# Editing a minibinder against a DUF3343 protein

Our target was a DUF3343 domain-containing protein from Tissierellia, possibly just one domain of it.

Target sequence: MEESLLLTFESVNFTMMTEKKLLDKEISLRTIPTPREISNSCGLAIKMDYKYRQEIESLMQDLPIKALWKFIKNSDGENIAELLK

Starting binder: SNADLMENLTPDEKRGIEEQVRKTIKELRQLIREKRREIKGADREGRRDLREAIEFLLRLSRFFYNDLELPEELRRDFREIMRDLREALREVN

Computed backbone of the complex, before any changes:
């Protein structure tokens, strides 16, 4: 089972702005196409290690993040997106 | 690494990525048009911000073009997007 933290956005511009701020804080991340399991978000999301959950939650008031997800690839190979905030 | 993102994907997973990439392409084309319109009226600080945004979009487009094993149709879309971004970069400079 693989777990990651996924940040989704209302627009690509918000994804871009957030990536810049997080990289300035030296958070290891990857900007990826938003997984199809997630609707109502733009096509670009930010993926990172789940260990960053608490840090990202503390920053959400200052960043234009639409939603925060736990993204899991289970033992059957299925992708599951669990909404956190 | 970026290459690990595409390793061992099932055909269904590849289709899902391609669907989302098509959505991203539409959104990128719109955003590029918006950024290009902003260049004409930008002051020095605005031009710096626009340059940074355009450079980010170009890096992202190269990642999608090189690392996602996209079908030729979508690779052609990114070649056009990268061309547009390079033109925008020349305009902002």
């Amino acid at each position: 089972m693989e777990e990651s933290l996924l940040l989704t956005f209302e627009s690509v511009n918000f994804t871009m702005m957030t990536e810049k701020k997080l990289l300035d804080k030296e958070i290891s991340l990857r900007t990826i196409p938003t997984p199809r399991e997630i609707s109502n978000s733009c096509g670009l999301a930010i993926k990172m290690d789940y260990k960053y959950r608490q840090e990202i939650e503390s920053l959400m008031q200052d960043l234009p993040i639409k939603a925060l997800w736990k993204f899991i690839k289970n033992s059957d190979g299925e992708n599951i997106a669990e909404l956190l905030k | 690494s970026n290459a690990d993102l595409m390793e061992n994907l099932t055909p269904d997973e590849k289709r899902g990525i391609e669907e989302q990439v098509r959505k991203t392409i539409k959104e990128l084309r719109q955003l590029i048009r918006e950024k290009r319109r902003e260049i004409k009226g930008a002051d020095r600080e605005g031009r710096r911000d626009l340059r940074e945004a355009i450079e980010f979009l170009l890096r992202l487009s190269r990642f999608f073009y090189n690392d996602l094993e996209l079908p030729e149709e979508l690779r052609r879309d990114f070649r056009e997007i990268m061309r547009d971004l390079r033109e925008a970069l020349r305009e902002v400079n």

Every structure and outcome I'll describe was predicted by computer, and none was measured in a lab.

## Along the binder's first two helices

Applied to the starting binder, our initial working design, Phe63Leu was predicted to be binding-neutral. The phenylalanine, on helix 2, had only grazed the target's Thr31, whereas leucine packed against Ile32 and Pro33 on the same strand. But the binder shifted, gaining a salt bridge from its Arg59 to the target's Glu19 while losing contacts to Ile32, Thr34 and Arg36. The gains and losses apparently cancelled, and the working design stayed as it was.

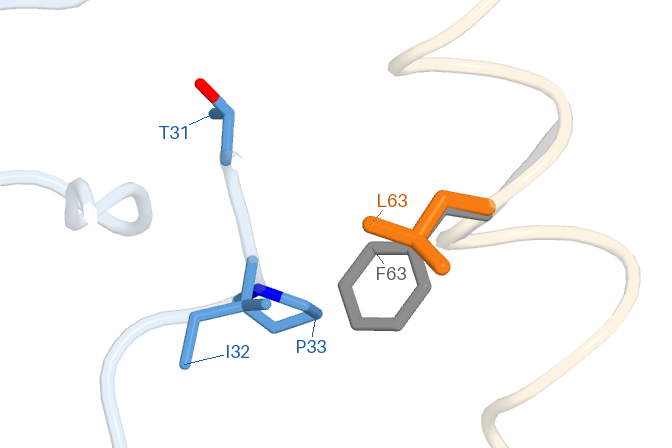
Phe63Leu beside the target's Thr31, Ile32 and Pro33, with the old binder laid onto the new pose, the old side chain gray, the new one orange and target residues blue. Only one of the repeated predictions is pictured each time, with dashes for its possible hydrogen bonds; the text follows the consensus of the predictions, so the two can differ.

Swapping in Gln20Glu left a much weaker predicted binder, with no reliable placement on the target. On helix 1, the glutamine had hydrogen-bonded to the backbone of the target's Thr34 and packed against Thr34 and Arg36. Glutamate has nearly the same shape, but it is charged and cannot donate a hydrogen bond. The site probably needed that neutral amide.

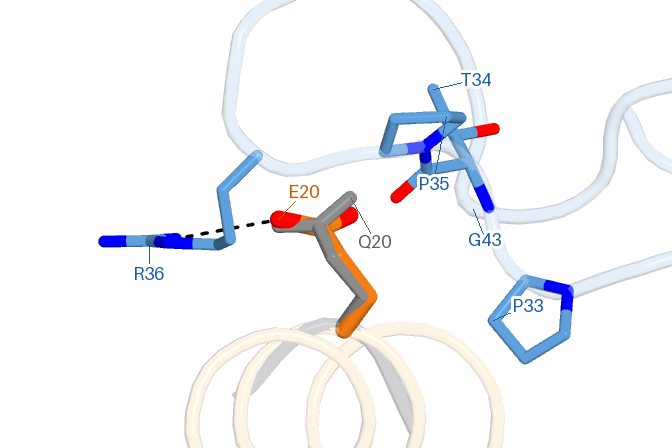
Gln20Glu with the target's Pro33, Thr34, Pro35 and Arg36.

Next came Glu13Phe with Gly16Val, a pair that badly hurt predicted binding and left the pose uncertain. On helix 1, Glu13 had formed a salt bridge with the target's Lys73, and Gly16 had just brushed Arg36. The pair removed a charge and added greasy bulk near those basic residues, but we couldn't blame either edit individually.

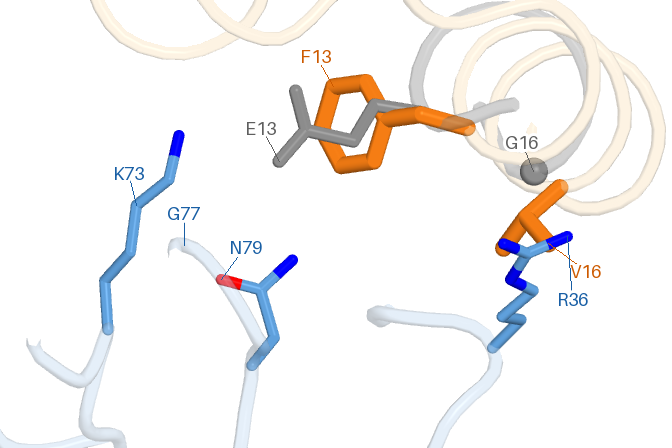
Glu13Phe and Gly16Val, laid onto the earlier pose, near the target's Arg36 and Lys73.

After Ala53Phe, computed binding was about the same. The alanine on helix 2 had packed against the target's Met16, and the ring reached Asn13 as well. Meanwhile the binder's Leu31 lost its own contact with Asn13, and Arg59 bridged to the target's Glu19. So there was room for a ring, but it seemed mostly to take over a neighbor's job, and we didn't keep it.

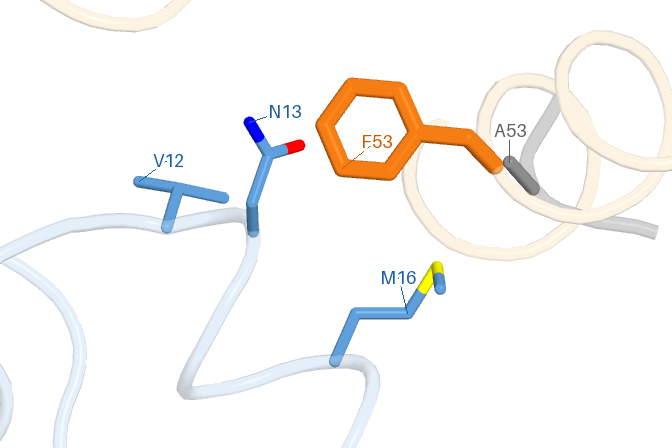
Ala53Phe with the target's Val12, Asn13 and Met16.

The Thr24Glu variant showed far poorer predicted binding and no convincing docked position. This threonine on helix 1 had hydrogen-bonded to the backbone of the target's Gly43. A short hydroxyl side chain suits such a close approach, and a longer, charged glutamate probably could neither fit nor replace the bond.

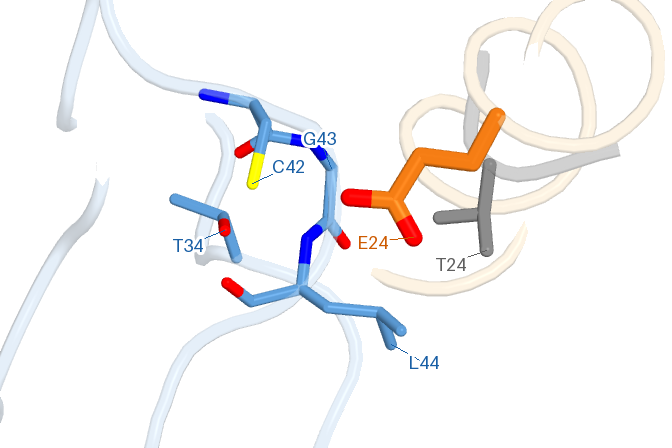
Thr24Glu, laid onto the earlier pose, beside the target's Cys42, Gly43 and Leu44.

Applied together to the working design, Glu13Leu and Val21Leu strongly disfavored modelled binding. No dependable pose emerged. The first edit removed the charge that had paired with the target's Lys73, and the second enlarged a helix 1 side chain that had rested on the target's Pro33. Lost attraction, crowding or both could have been responsible.

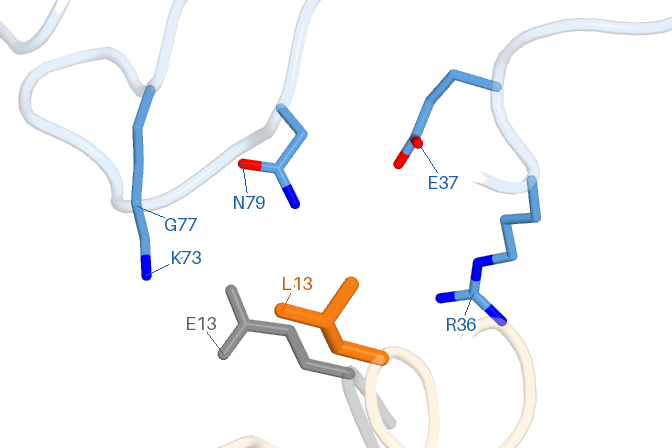
Glu13Leu, laid onto the earlier pose, near the target's Arg36, Glu37 and Lys73.

## The binder's N-terminus and the patch around the target's Asn13

Swapping in Ser1Asp gave what was predicted to be an equally good binder. In the N-terminal loop, the serine's backbone had hydrogen-bonded to the target's Arg30. You might have expected aspartate to form a salt bridge there, but it hardly met the arginine. Elsewhere, the binder's Phe63 picked up Arg30 and its Arg59 paired with Glu19. The chain end was perhaps too mobile to matter much, and serine stayed.

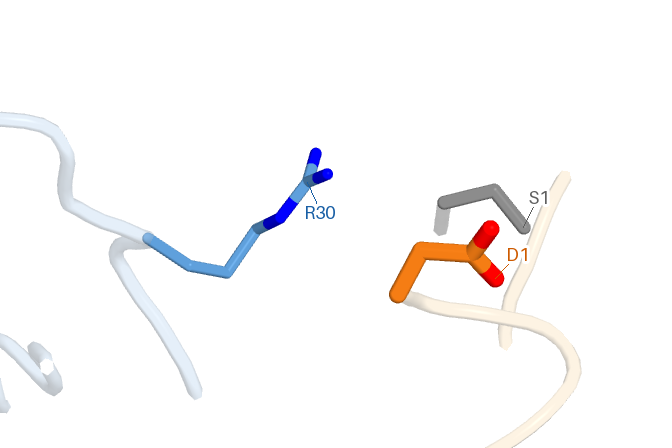
Ser1Asp next to the target's Arg30.

The following candidate combined Glu13Gln and Leu57Tyr, which hurt predicted binding. Gln13 traded the salt bridge to the target's Lys73 for a hydrogen bond to the backbone of Gly77. On helix 2, position 57 gave up packing on the target's Met16 for a hydrogen bond to Asn13. The binder's Gln20 also lost its Thr34 bond and Arg36 packing, while its Glu27 moved from Cys42 toward Ser11 and Val12. The new polar contacts apparently didn't repay those losses.

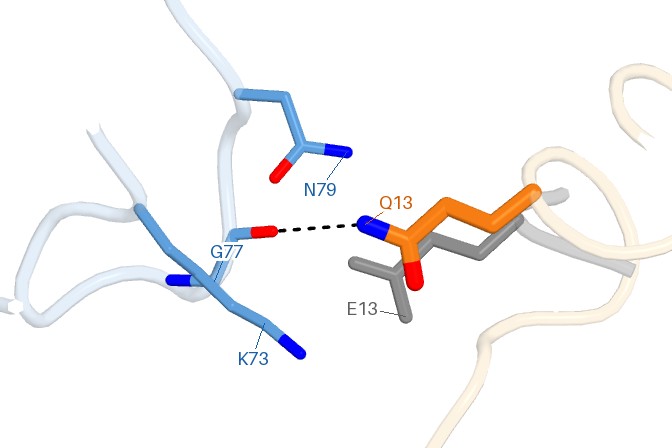
Glu13Gln with the target's Lys73, Gly77 and Asn79.

With Leu31Val and Leu57Arg, expected binding fell sharply, and the binder found no clear resting place. Leu31, on helix 1, had covered the target's Val12 and Asn13, while Leu57 had covered Met16. Shortening one and charging the other plausibly spoiled the packing against this target helix, though their separate effects remained unknown.

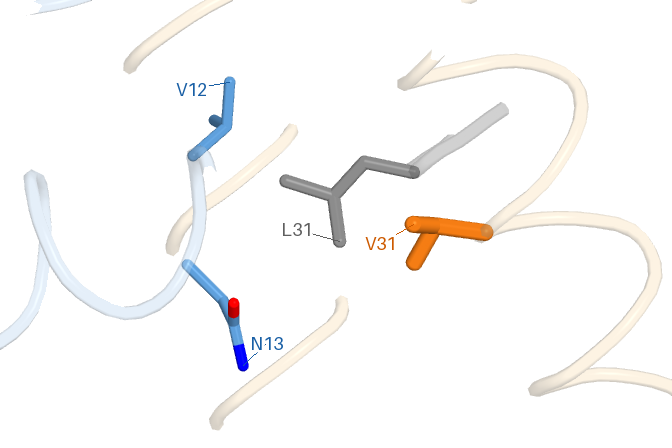
Leu31Val beside the target's Val12 and Asn13.

The variant carrying Lys35Phe and Phe78Leu showed much poorer computed binding. Lys35, on helix 1, had lain just within reach of the target's Asn13 and Met16, but the phenylalanine packed on Gly43, with the whole binder docked differently. Position 78, on helix 3, made no consistent target contact before or after. The contacts didn't reveal which edit had moved the binder.

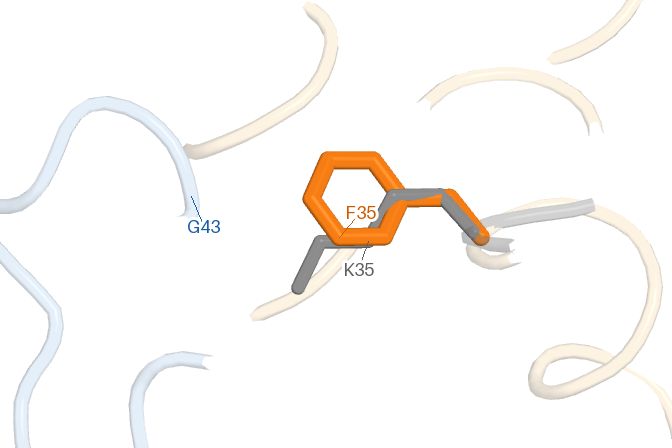
Lys35Phe and the target's Gly43, with the old binder laid onto the new pose.

Applied to the working design, Leu28Lys with Leu60Gln heavily disfavored predicted binding, leaving no trustworthy pose. Leu28, on helix 1, had only skimmed the target's Val12, while Leu60, on helix 2, had packed against Leu44. Both edits put polar groups in place of hydrocarbon, which may have undermined the interface, the binder's own core or both.

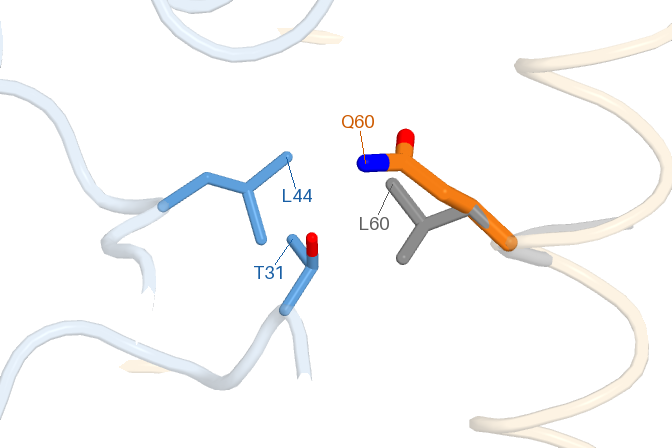
Leu60Gln, laid onto the earlier pose, near the target's Thr31 and Leu44.

## Helix 2 and the target's helical face

Swapping in Phe63Arg made a stronger predicted binder, and this candidate became the working design. Like the phenylalanine, the arginine made only glancing contact with the target's Thr31, though the binder's neighboring Phe64 gained packing on Ile32. Those contacts explained little. Since leucine had made no difference here, the positive charge near the target's Glu19 may have mattered, but no salt bridge appeared in this candidate.

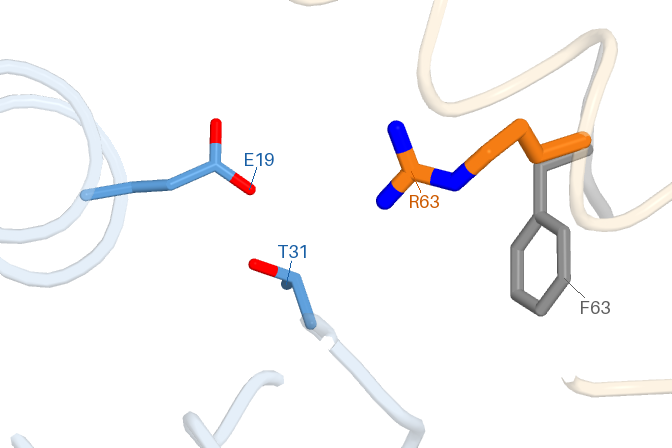
Phe63Arg with the target's Glu19 and Thr31.

We then came to Lys35Ile with Phe56Leu, which neither helped nor hurt modelled binding. Position 35 lost its faint touch on the target's Asn13. On helix 2, Phe56 had lain across the target's Met16 and Glu19, whereas leucine packed on Lys20. The binder's Leu60 now reached Met16 and its Arg63 bridged to Glu19, although packing on Pro35 and Val12 was lost. Neighbors seemed to cover for the missing ring, and neither edit was kept.

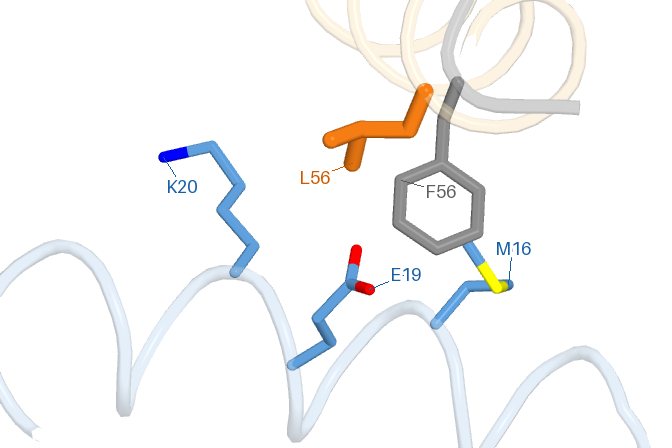
Phe56Leu with the target's Met16, Glu19 and Lys20.

After Phe56Tyr, predicted binding improved. The ring still packed on the target's Met16 and Glu19, and its new hydroxyl hydrogen-bonded to Glu19. That bond was the likely benefit, since it gave the carboxylate a donor that neither phenylalanine nor leucine could offer, at no cost in packing. Tyr56 joined Arg63 in the working design.

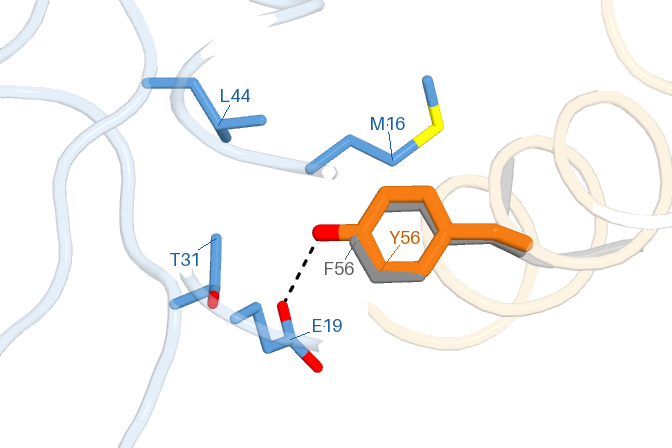
Phe56Tyr with the target's Met16, Glu19, Thr31 and Leu44.

## Around the target's loops and strands

The Glu27Tyr and Glu52Lys variant showed far poorer predicted binding, with no settled pose. Glu27, on helix 1, had packed on the target's Val12 and Cys42 and hydrogen-bonded to the Gly43 backbone. Glu52, on helix 2, had formed a salt bridge with the target's Lys20. A bulky ring could have crowded the first site, and lysine could have turned attraction into repulsion at the second.

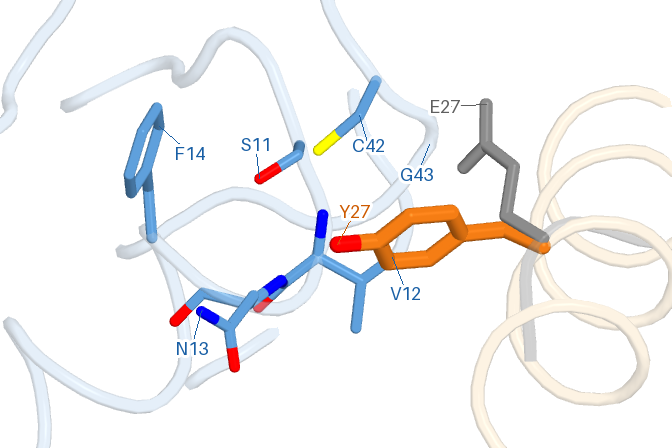
Glu27Tyr, laid onto the earlier pose, among the target's Val12, Asn13, Cys42 and Gly43.

Applied to the working design, Gly16Pro with Leu60Phe favored computed binding, and both edits were carried forward. Proline packed on the target's Arg36, which glycine had scarcely reached. Phe60 kept the leucine's contact with Leu44 and added Met16 and Thr31, spanning the target's helix and strands. The binder's Ile17, Thr24 and Tyr56 gained contacts with Pro33, Leu44 and the Lys20 backbone, respectively.

In exchange, the binder's Asp12 lost its bonds to Arg36, and its Glu13 lost the bridge to Lys73. Broader packing seemed to outweigh those losses, though neither edit could claim the credit alone. This also suggested that the lost bridge wasn't the whole story in the earlier Glu13 candidates.

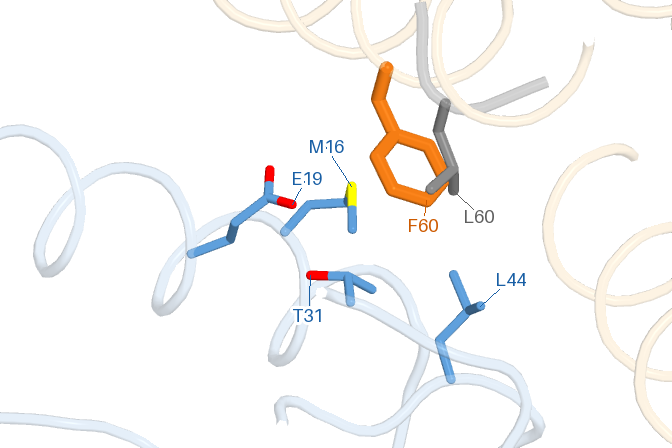
Leu60Phe with the target's Met16, Glu19, Thr31 and Leu44.

Swapping in Leu68Tyr left a weaker predicted binder. In the loop after helix 2, leucine had only brushed the target's Pro33. Tyrosine packed on Arg30 and hydrogen-bonded to the Thr31 backbone, and the binder's Tyr56 gained packing on Met16. These added contacts didn't explain the decline, and leucine stayed.

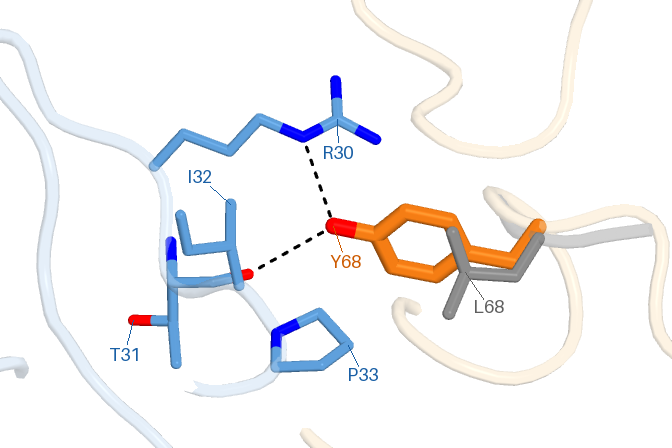
Leu68Tyr along the target's Arg30, Thr31, Ile32 and Pro33.

## The whole interface

The best design overall carried Gly16Pro, Phe56Tyr, Leu60Phe and Phe63Arg. Its predicted binding was far better than at the start, and its interface was modelled with confidence.

Final binder: SNADLMENLTPDEKRPIEEQVRKTIKELRQLIREKRREIKGADREGRRDLREAIEYLLRFSRRFYNDLELPEELRRDFREIMRDLREALREVN

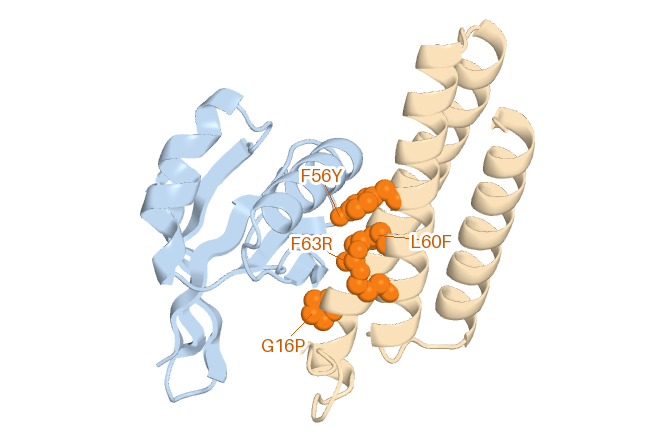
The final complex, with the target pale blue, the binder pale orange and the Gly16Pro, Phe56Tyr, Leu60Phe and Phe63Arg side chains as orange spheres.

So what did this target want? On the binder's helix 1, the predictions favored side chains able to hydrogen-bond to the target's loop backbone: Gln20 to Thr34, Lys23 to Ser41, and Thr24 and Glu27 to Gly43. The neutral amide at 20 and the short hydroxyl at 24 had the clearest support. Around them, the binder's nonpolar Ile17 and Val21 covered Pro33, Pro16 met Arg36, and Leu31 met Asn13.

On helix 2, they favored a hydrophobic face, with Leu57, Phe60 and Phe64 covering the target's Met16, Leu44 and Pro33. Beside it, they favored partners for the target's Glu19: a hydrogen-bonding ring at 56 and an arginine at 63, which formed a salt bridge in the final model.

The predictions argued against glutamate at binder positions 20 and 24, and against tyrosine at 68. More cautiously, because those edits came in pairs, they discouraged polar or charged residues at 57 and 60 and extra bulk at 21 and 27. The designs they favored kept the backbone hydrogen bonds to the target's Thr34 and Gly43 while adding packing and polar partners around them.